# Fitting a nanobody to a YchJ-like domain

How does a binder grip a surface that is both acidic and greasy? The target, a bacterial YchJ-like middle NTF2-like domain-containing protein, presents a loop rich in carboxylates beside aromatic and aliphatic side chains. The carboxylates are costly to take out of water, while their nonpolar neighbours favor burial.

Target sequence: MRTASTAERLMRSRFSAFAVHDAAYLLRSWHPSTRPEEIDFDPRLRWTRLEILGTTDGTPFHTEGTVEFRAHYTVRGEEGSQHENSRFARVDGAWVYVDAME

Starting nanobody: QVQLQESGGGLVQAGGSLRLSCAASGITGQILYMAWYRQTPGKQRERIAIIYNKGATAYVDSVKGRFTISRDDAKNTMYLQMNSLIPEDTAVYYCNLRILDYGRNISFWGRGTQVTVSS

In silico complex, binder last:
């Protein structure tokens, strides 16, 4: 797996993976302690846009960081969004998603 | 549908102990974690303890060594053992459940239970 250089780049790649239903990528980029066993996707839900609202740390020179975002989707023609401030960390040198801060 | 039922809050003297419980039912998908938050008037809700689906735990500094989060997987019930309580622990305590269901991370919240620590 090629690894993202920053937490923000990892977040953007994970958004794309959710949009194309790439479960293997999502599981590999999930912190081992928080990783789900499997990922199922709703074919009626479409991720449409990612807004990055802010970051802390998460640069190539950090080992932890946060990315605050709003991810937009539609389901059955109705719009929705998910807001999260997500924690990221390095595991064996690679950025991975840990959990939501709030 | 997911439901969270909290219990165990109340009034306790400083130095005392309480044990909070949060029973979860109707869970779909996979549990990512369960957590306890607390909120005092005029402040934002703060996550104070978390237990992940694989059993790892984490705490904020203000409760480390005094509070212990645990989970009974057979009952889908989370606990918070609160020891050596101080008046600053007075707050409404909320149970939080985070699941992954069909590609979405979804949070559910309990109604909250008041904990009051008298000096």
């Amino acid at each position: 797996m090629r690894t993202a250089s920053t937490a923000e780049r990892l977040m953007r790649s994970r958004f794309s993976a959710f949009a194309v239903h790439d479960a293997a990528y999502l599981l590999r980029s999930w912190h081992p302690s928080t990783r789900p066993e499997e990922i199922d996707f709703d074919p009626r839900l479409r991720w449409t846009r990612l807004e990055i609202l802010g970051t802390t740390d998460g640069t190539p020179f950090h080992t932890e960081g946060t990315v605050e975002f709003r991810a937009h989707y539609t389901v059955r023609g109705e719009e929705g969004s998910q807001h999260e401030n997500s924690r990221f960390a390095r595991v064996d040198g690679a950025w991975v998603y840990v959990d939501a801060m709030e | 549908q997911v439901q969270l039922q909290e219990s165990g809050g109340g009034l306790v003297q400083a130095g005392g102990s309480l044990r909070l419980s949060c029973a979860a039912s109707g869970i779909t998908g996979q549990i990512l974690y369960m957590a306890w938050y607390r909120q005092t008037p005029g402040k934002q809700r703060e996550r104070i303890a978390i237990i992940y689906n694989k059993g790892a735990t984490a705490y904020v500094d203000s409760v480390k060594g005094r509070f212990t989060i645990s989970r009974d997987d057979a009952k889908n019930t989370m606990y918070l053992q609160m020891n050596s309580l101080i008046p600053e622990d007075t707050a409404v305590y909320y149970c939080n459940l985070r699941i992954l269901d069909y590609g979405r991370n979804i949070s559910f919240w309990g109604r909250g239970t008041q904990v009051t620590v008298s000096s």

All structures and binding effects here are computed, so they are educated guesses rather than measurements. Numbering runs sequentially along each chain, without an antibody scheme. Each variant makes one swap in the incumbent, the best nanobody so far. Swapped residues belong to the binder, and the residues they contact belong to the target.

## CDR3 and the acidic loop

Arg104 in CDR3 rests on target Leu45 and Trp47. Is the Arg104Ile variant expected to keep, gain or lose binding?

Result: It is likely to keep it, and the incumbent stays. Isoleucine retains both contacts and adds Tyr73, suggesting that this nonpolar patch does not need a positive charge.

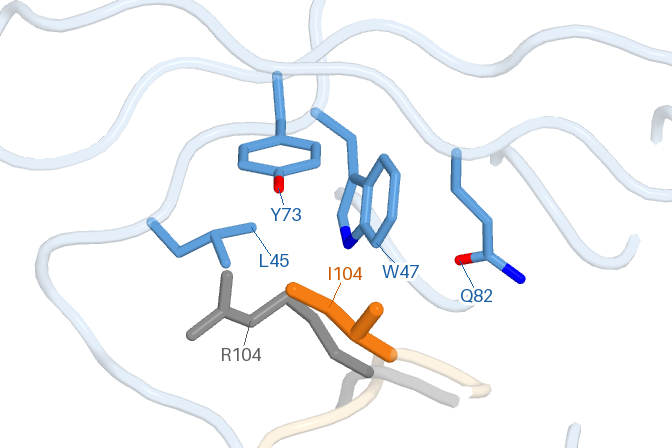
Arg104Ile beside Leu45, Trp47, Tyr73 and Gln82, with the old side chain gray, the new one orange and target residues blue. The close-ups each come from a single predicted structure, whose polar contacts are dashed; the description keeps to bonds found in a majority of the models.

Tyr102 lies against target Asp40, Phe41 and Asp42. How would one characterise the outcome of Tyr102Lys?

Result: Predicted binding improves, and this variant becomes the incumbent. Lysine touches only Asp42, while binder Arg98 gains a hydrogen bond to target Tyr97. A positive charge probably suits the acidic loop, although no salt bridge appears.

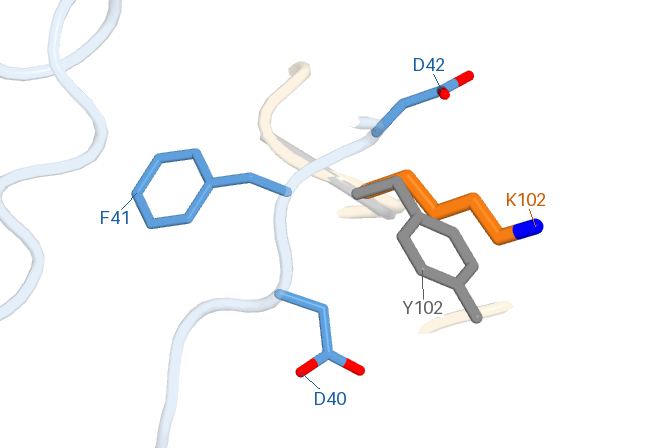
Tyr102Lys beside target Asp40, Phe41 and Asp42.

## CDR2 and the strand at Asp99

Ile50 in CDR2 just grazes target Asp99. Would the binder bind better or worse after Ile50Tyr?

Result: Worse, by the prediction. Tyrosine only brushes Arg87 and Asp99. Binder Arg98 and Asn105 find new contacts, but Arg98 loses its salt bridge to target Glu84 and its hydrogen bond to Tyr97, which may explain the cost.

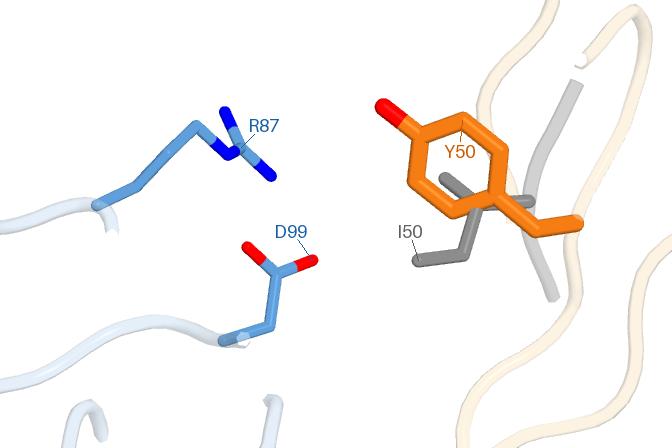
Ile50Tyr near target Arg87 and Asp99.

## CDR3 against the nonpolar patches

Gly103 makes a backbone-to-backbone hydrogen bond with target Asp40. Does Gly103His make a better or a worse binder?

Result: A worse one is predicted. Histidine keeps that bond, packs against Phe18, Phe41, Asp42 and Leu45, and the residue adds hydrogen bonds with Asp42 and Trp47. These gains do not explain the decline; a side chain here may strain the loop.

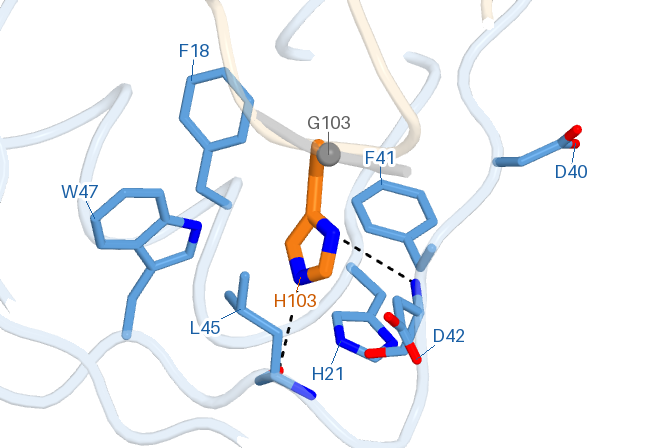
Gly103His among target Phe18, Asp40, Phe41, Asp42, Leu45 and Trp47.

In the incumbent, Arg104 covers target Leu45 and Trp47 and hydrogen-bonds to Tyr73. Does Arg104Ala reduce binding?

Result: Yes, it reduces predicted binding. Alanine scarcely reaches Trp47 and loses the other partners. Since isoleucine is tolerated, lost coverage is a likelier cause than lost charge.

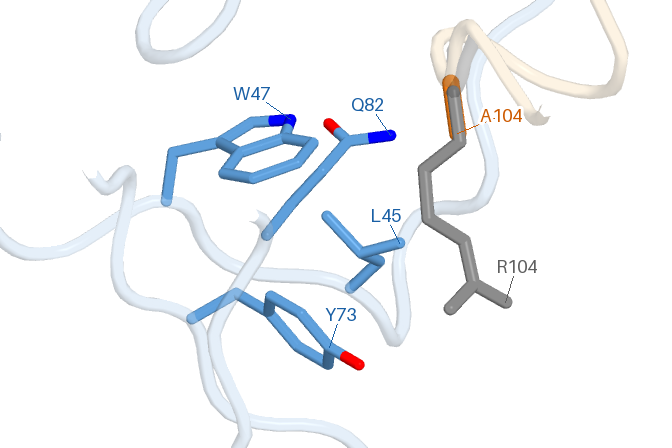
Arg104Ala beside target Leu45, Trp47, Tyr73 and Gln82.

Leu100 sits against target Trp30, Pro36 and Ile39. Should the Leu100Ile variant keep, gain or lose binding?

Result: It is expected to keep it, so leucine stays. Isoleucine meets the same residues, and the patch seems indifferent to where a side chain of this size branches.

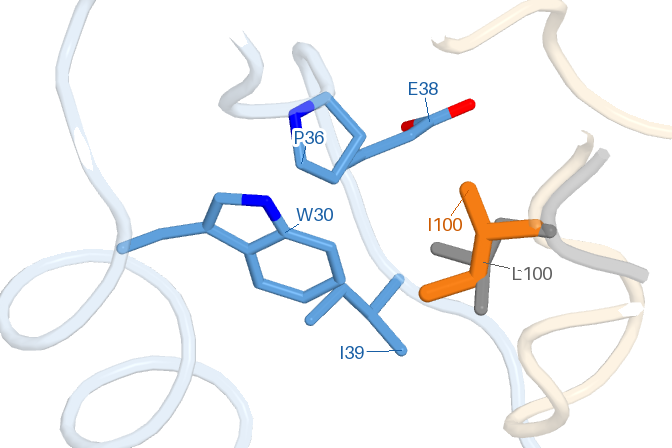
Leu100Ile beside target Trp30, Pro36, Glu38 and Ile39.

## CDR1, CDR2 and the nonpolar end of the site

Tyr52 leans on target Ser33, Thr34 and Asp99, and hydrogen-bonds to Arg87 and Asp99. What is the binding outcome of Tyr52Phe?

Result: Modelled binding is impaired. Phenylalanine keeps only Ser33 and Thr34, and binder Tyr33 loses its hydrogen bond to the backbone of target Ala100. Without its hydroxyl, the ring presumably fits these polar surroundings poorly.

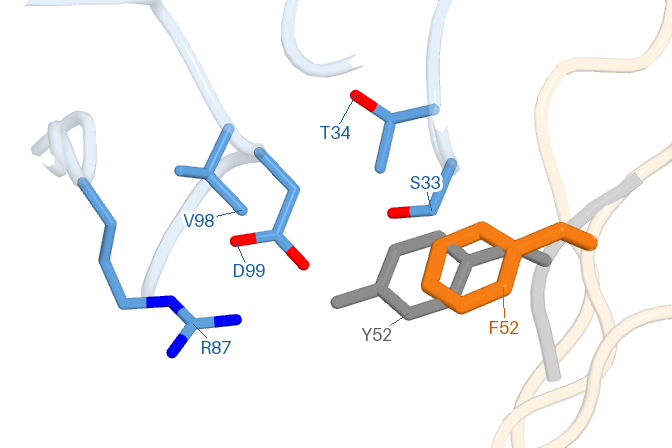
Tyr52Phe near target Ser33, Thr34, Arg87 and Asp99.

Arg104 still contacts target Leu45, Trp47 and Tyr73. Would binding be better or worse after Arg104Met?

Result: Better, as computed, and methionine is carried forward. It packs against those residues and Gln82. A long, flexible, uncharged chain plausibly covers the patch more fully than isoleucine or alanine, without the cost of burying arginine's charge.

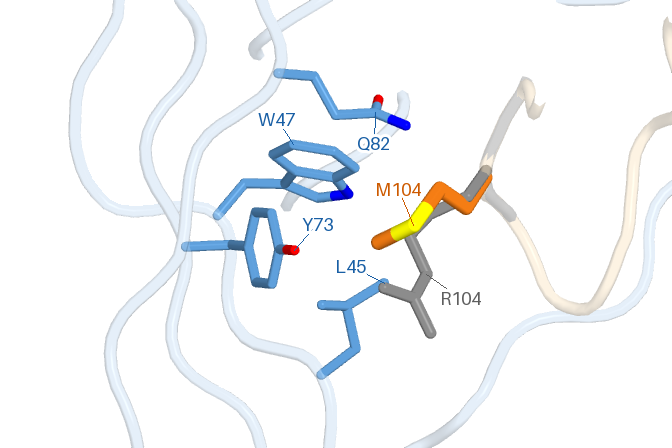
Arg104Met beside target Leu45, Trp47, Tyr73 and Gln82.

Tyr33 in CDR1 rests on target Asp99 and hydrogen-bonds to the Ala100 backbone. Does Tyr33Thr give a better or a worse binder?

Result: A much worse one, in the prediction. Threonine makes no lasting contact with the target, and binder Arg98 loses its bond to Tyr97. New contacts from binder Tyr52 and Arg98 do not compensate, so tyrosine's reach probably matters.

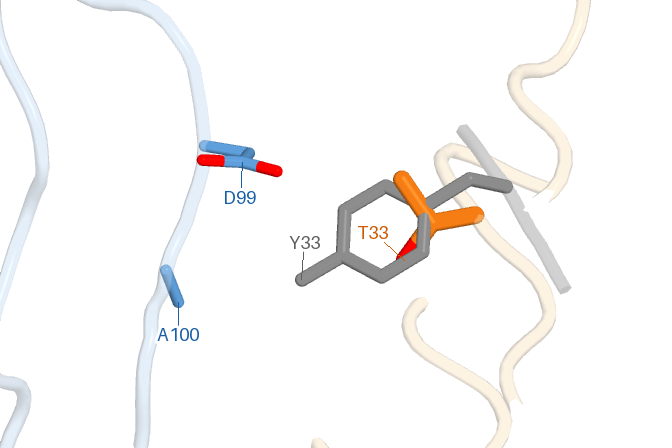
Tyr33Thr near target Asp99 and Ala100.

Tyr52 now touches target Thr34 and hydrogen-bonds to Asp99. Does Tyr52Asn reduce binding?

Result: No, predicted binding increases, making this the incumbent. Asparagine nestles against Ser33 and hydrogen-bonds to its backbone. Binder Tyr33 gains target Thr34 but loses its Ala100 bond, and binder Leu32 leaves target Trp30. Given the phenylalanine result, this position seems to value a hydrogen bond over a ring.

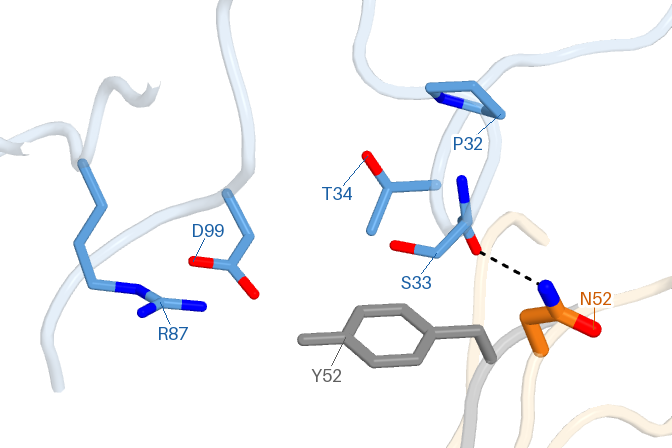
Tyr52Asn near target Pro32, Ser33, Thr34, Arg87 and Asp99.

Leu32 in CDR1 lies on target Pro36. Is Leu32Val expected to keep, gain or lose binding?

Result: It is likely to lose binding. Valine touches Thr34 instead, perhaps because it is too short to reach the nonpolar proline ring.

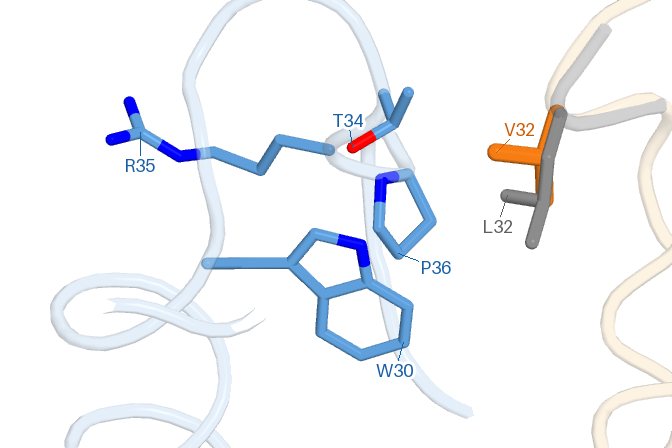
Leu32Val near target Trp30, Thr34, Arg35 and Pro36.

## The loops facing Asp40 and Ser33

Lys102 sits against target Asp42. How does binding respond to the reverse swap, Lys102Tyr?

Result: Predicted binding is severely impaired. Tyrosine touches Asp40 as well as Asp42, but the extra contact apparently cannot replace a positive charge beside these carboxylates.

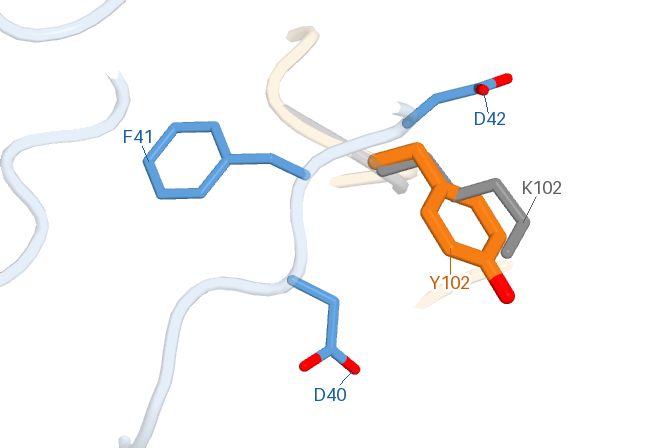
Lys102Tyr beside target Asp40, Phe41 and Asp42.

Gly103 still pairs with the backbone of target Asp40. Would the binder do better or worse after Gly103Val?

Result: Far worse, as modelled. No reliable bound arrangement emerges, so new contacts cannot be read. A side chain that branches next to the backbone may crowd the target or forbid the loop shape that glycine allows.

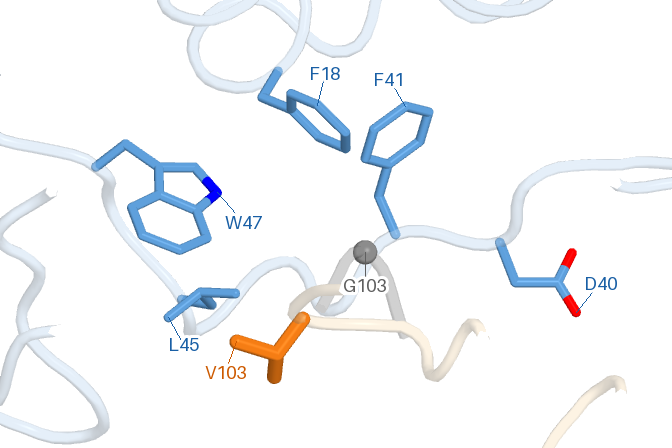
Gly103Val laid onto the incumbent's pose, near target Phe18, Asp40, Phe41, Leu45 and Trp47.

With Lys102 contacting target Asp42, does Lys102Asn yield a better or a worse binder?

Result: The prediction is a worse binder. Asparagine still touches Asp42, but is polar without being charged. Together with the tyrosine comparisons, this suggests that lysine's charge is what counts.

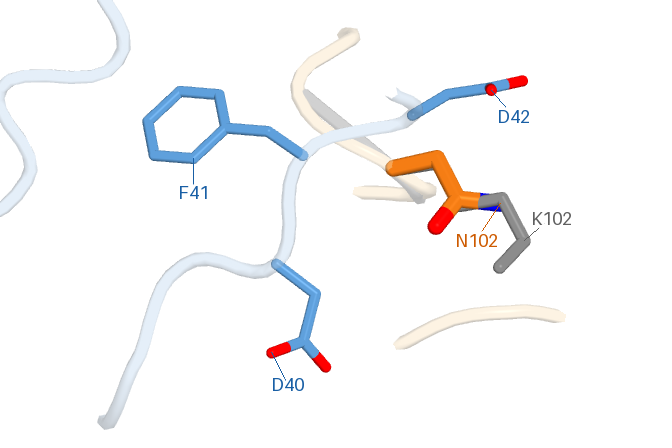
Lys102Asn beside target Asp40, Phe41 and Asp42.

Asn52 touches target Ser33 and hydrogen-bonds to its backbone. Does Asn52Phe reduce binding?

Result: Yes, computed binding falls sharply. Phenylalanine settles on Thr34 and the nanobody shifts, parting binder Tyr33, Arg98 and Met104 from target Thr34, Tyr97 and Gln82, respectively. Once more, a bulky ring with no hydrogen-bonding group seems ill suited here.

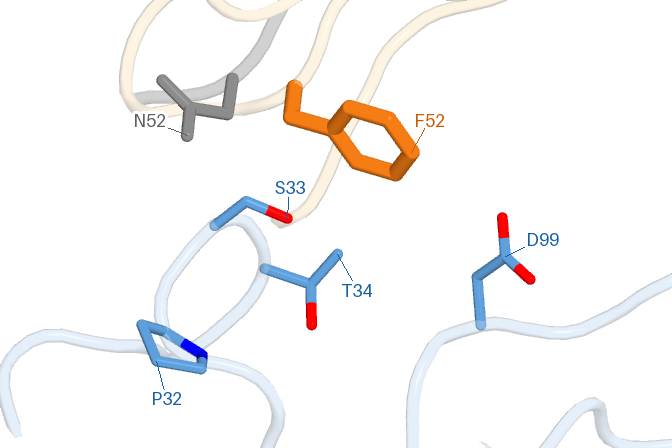
Asn52Phe near target Pro32, Ser33, Thr34 and Asp99.

Gly103 touches the target through its backbone bond to Asp40. Will the Gly103Ile variant keep, gain or lose binding?

Result: It is likely to lose a great deal, and the prediction finds no convincing way to dock it. Isoleucine branches as valine does. With histidine also unfavorable, the loop probably needs glycine's small size or backbone freedom.

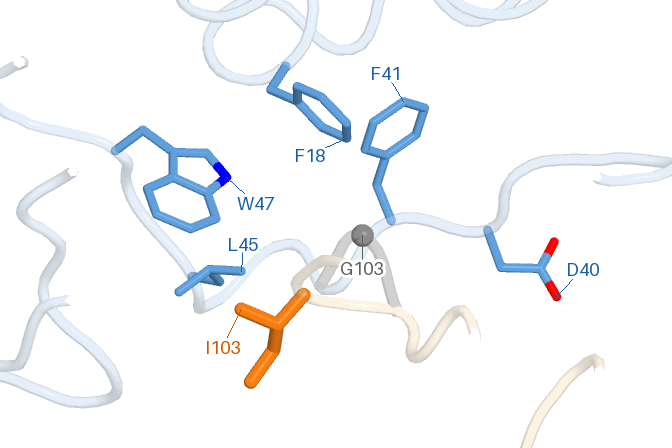
Gly103Ile laid onto the incumbent's pose, near target Phe18, Asp40, Phe41, Leu45 and Trp47.

## CDR3 around Trp30

Asn105 lies against target Trp30, and its backbone hydrogen-bonds to Gln82. How would one describe the outcome of Asn105Asp?

Result: Predicted binding is greatly impaired. Aspartate keeps both contacts, and new hydrogen bonds form elsewhere, but binder Leu100 loses target Trp30 and binder Met104 loses Gln82. With side-chain shape almost unchanged, the likely cause is a negative charge set against an aromatic ring in an already acidic site.

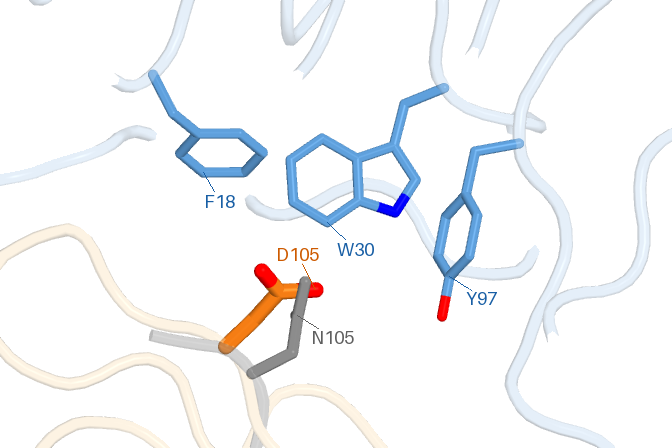
Asn105Asp near target Phe18, Trp30 and Tyr97.

Leu100 packs against target Trp30, Pro36 and Ile39. Would binding be better or worse after Leu100Tyr?

Result: Better, by the prediction, and tyrosine is kept. It preserves those contacts and adds a hydrogen bond to the Asp40 backbone, although binder Met104 loses target Gln82. Tyrosine probably gains by combining nonpolar packing with a polar tip, which leucine and isoleucine lack.

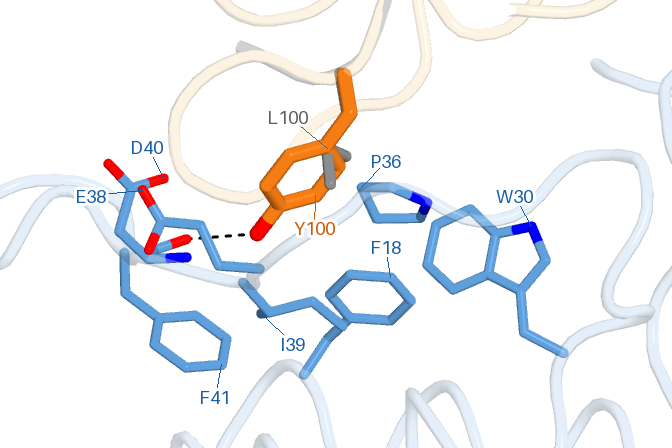
Leu100Tyr among target Trp30, Pro36, Ile39, Asp40 and Phe41.

## What the target wants

The best design overall carries Tyr52Asn, Leu100Tyr, Tyr102Lys and Arg104Met. It is predicted to bind far better than the start, with a confidently modelled interface.

Final nanobody: QVQLQESGGGLVQAGGSLRLSCAASGITGQILYMAWYRQTPGKQRERIAIINNKGATAYVDSVKGRFTISRDDAKNTMYLQMNSLIPEDTAVYYCNLRIYDKGMNISFWGRGTQVTVSS

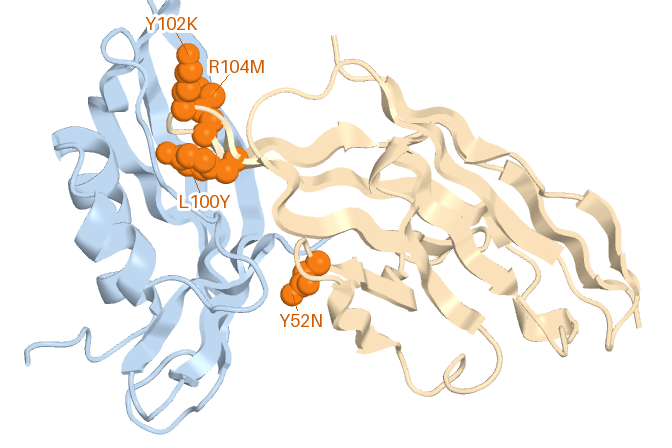
The whole final complex, with the target pale blue, the binder pale orange and side chains that differ from the start as orange spheres.

In CDR3, the predictions favor tyrosine at 100 against target Trp30, Pro36 and Ile39, and a positive lysine at 102 beside Asp42. They favor glycine at 103, paired with the Asp40 backbone, a long nonpolar methionine at 104 over Leu45, Trp47 and Tyr73, and neutral asparagine at 105.

In CDR1 and CDR2, they favor leucine at 32 reaching target Pro36, tyrosine at 33 reaching Asp99, and a small polar asparagine at 52 bonding to the Ser33 backbone. Binder Arg47 and Arg98 form salt bridges with target Asp99 and Glu84, and binder Gln30 bonds to the backbone of target Glu37 and Glu38, though no variant tests these positions directly.

The predictions disfavor side chains at binder position 103, especially branched ones, a negative charge at 105 and neutral residues at 102. They also count against phenylalanine at 52, tyrosine at 50, and side chains too short to reach at 32, 33 or 104. Extra contacts alone do not make a better predicted binder: each side chain has to suit the charge, polarity and space of the patch it faces.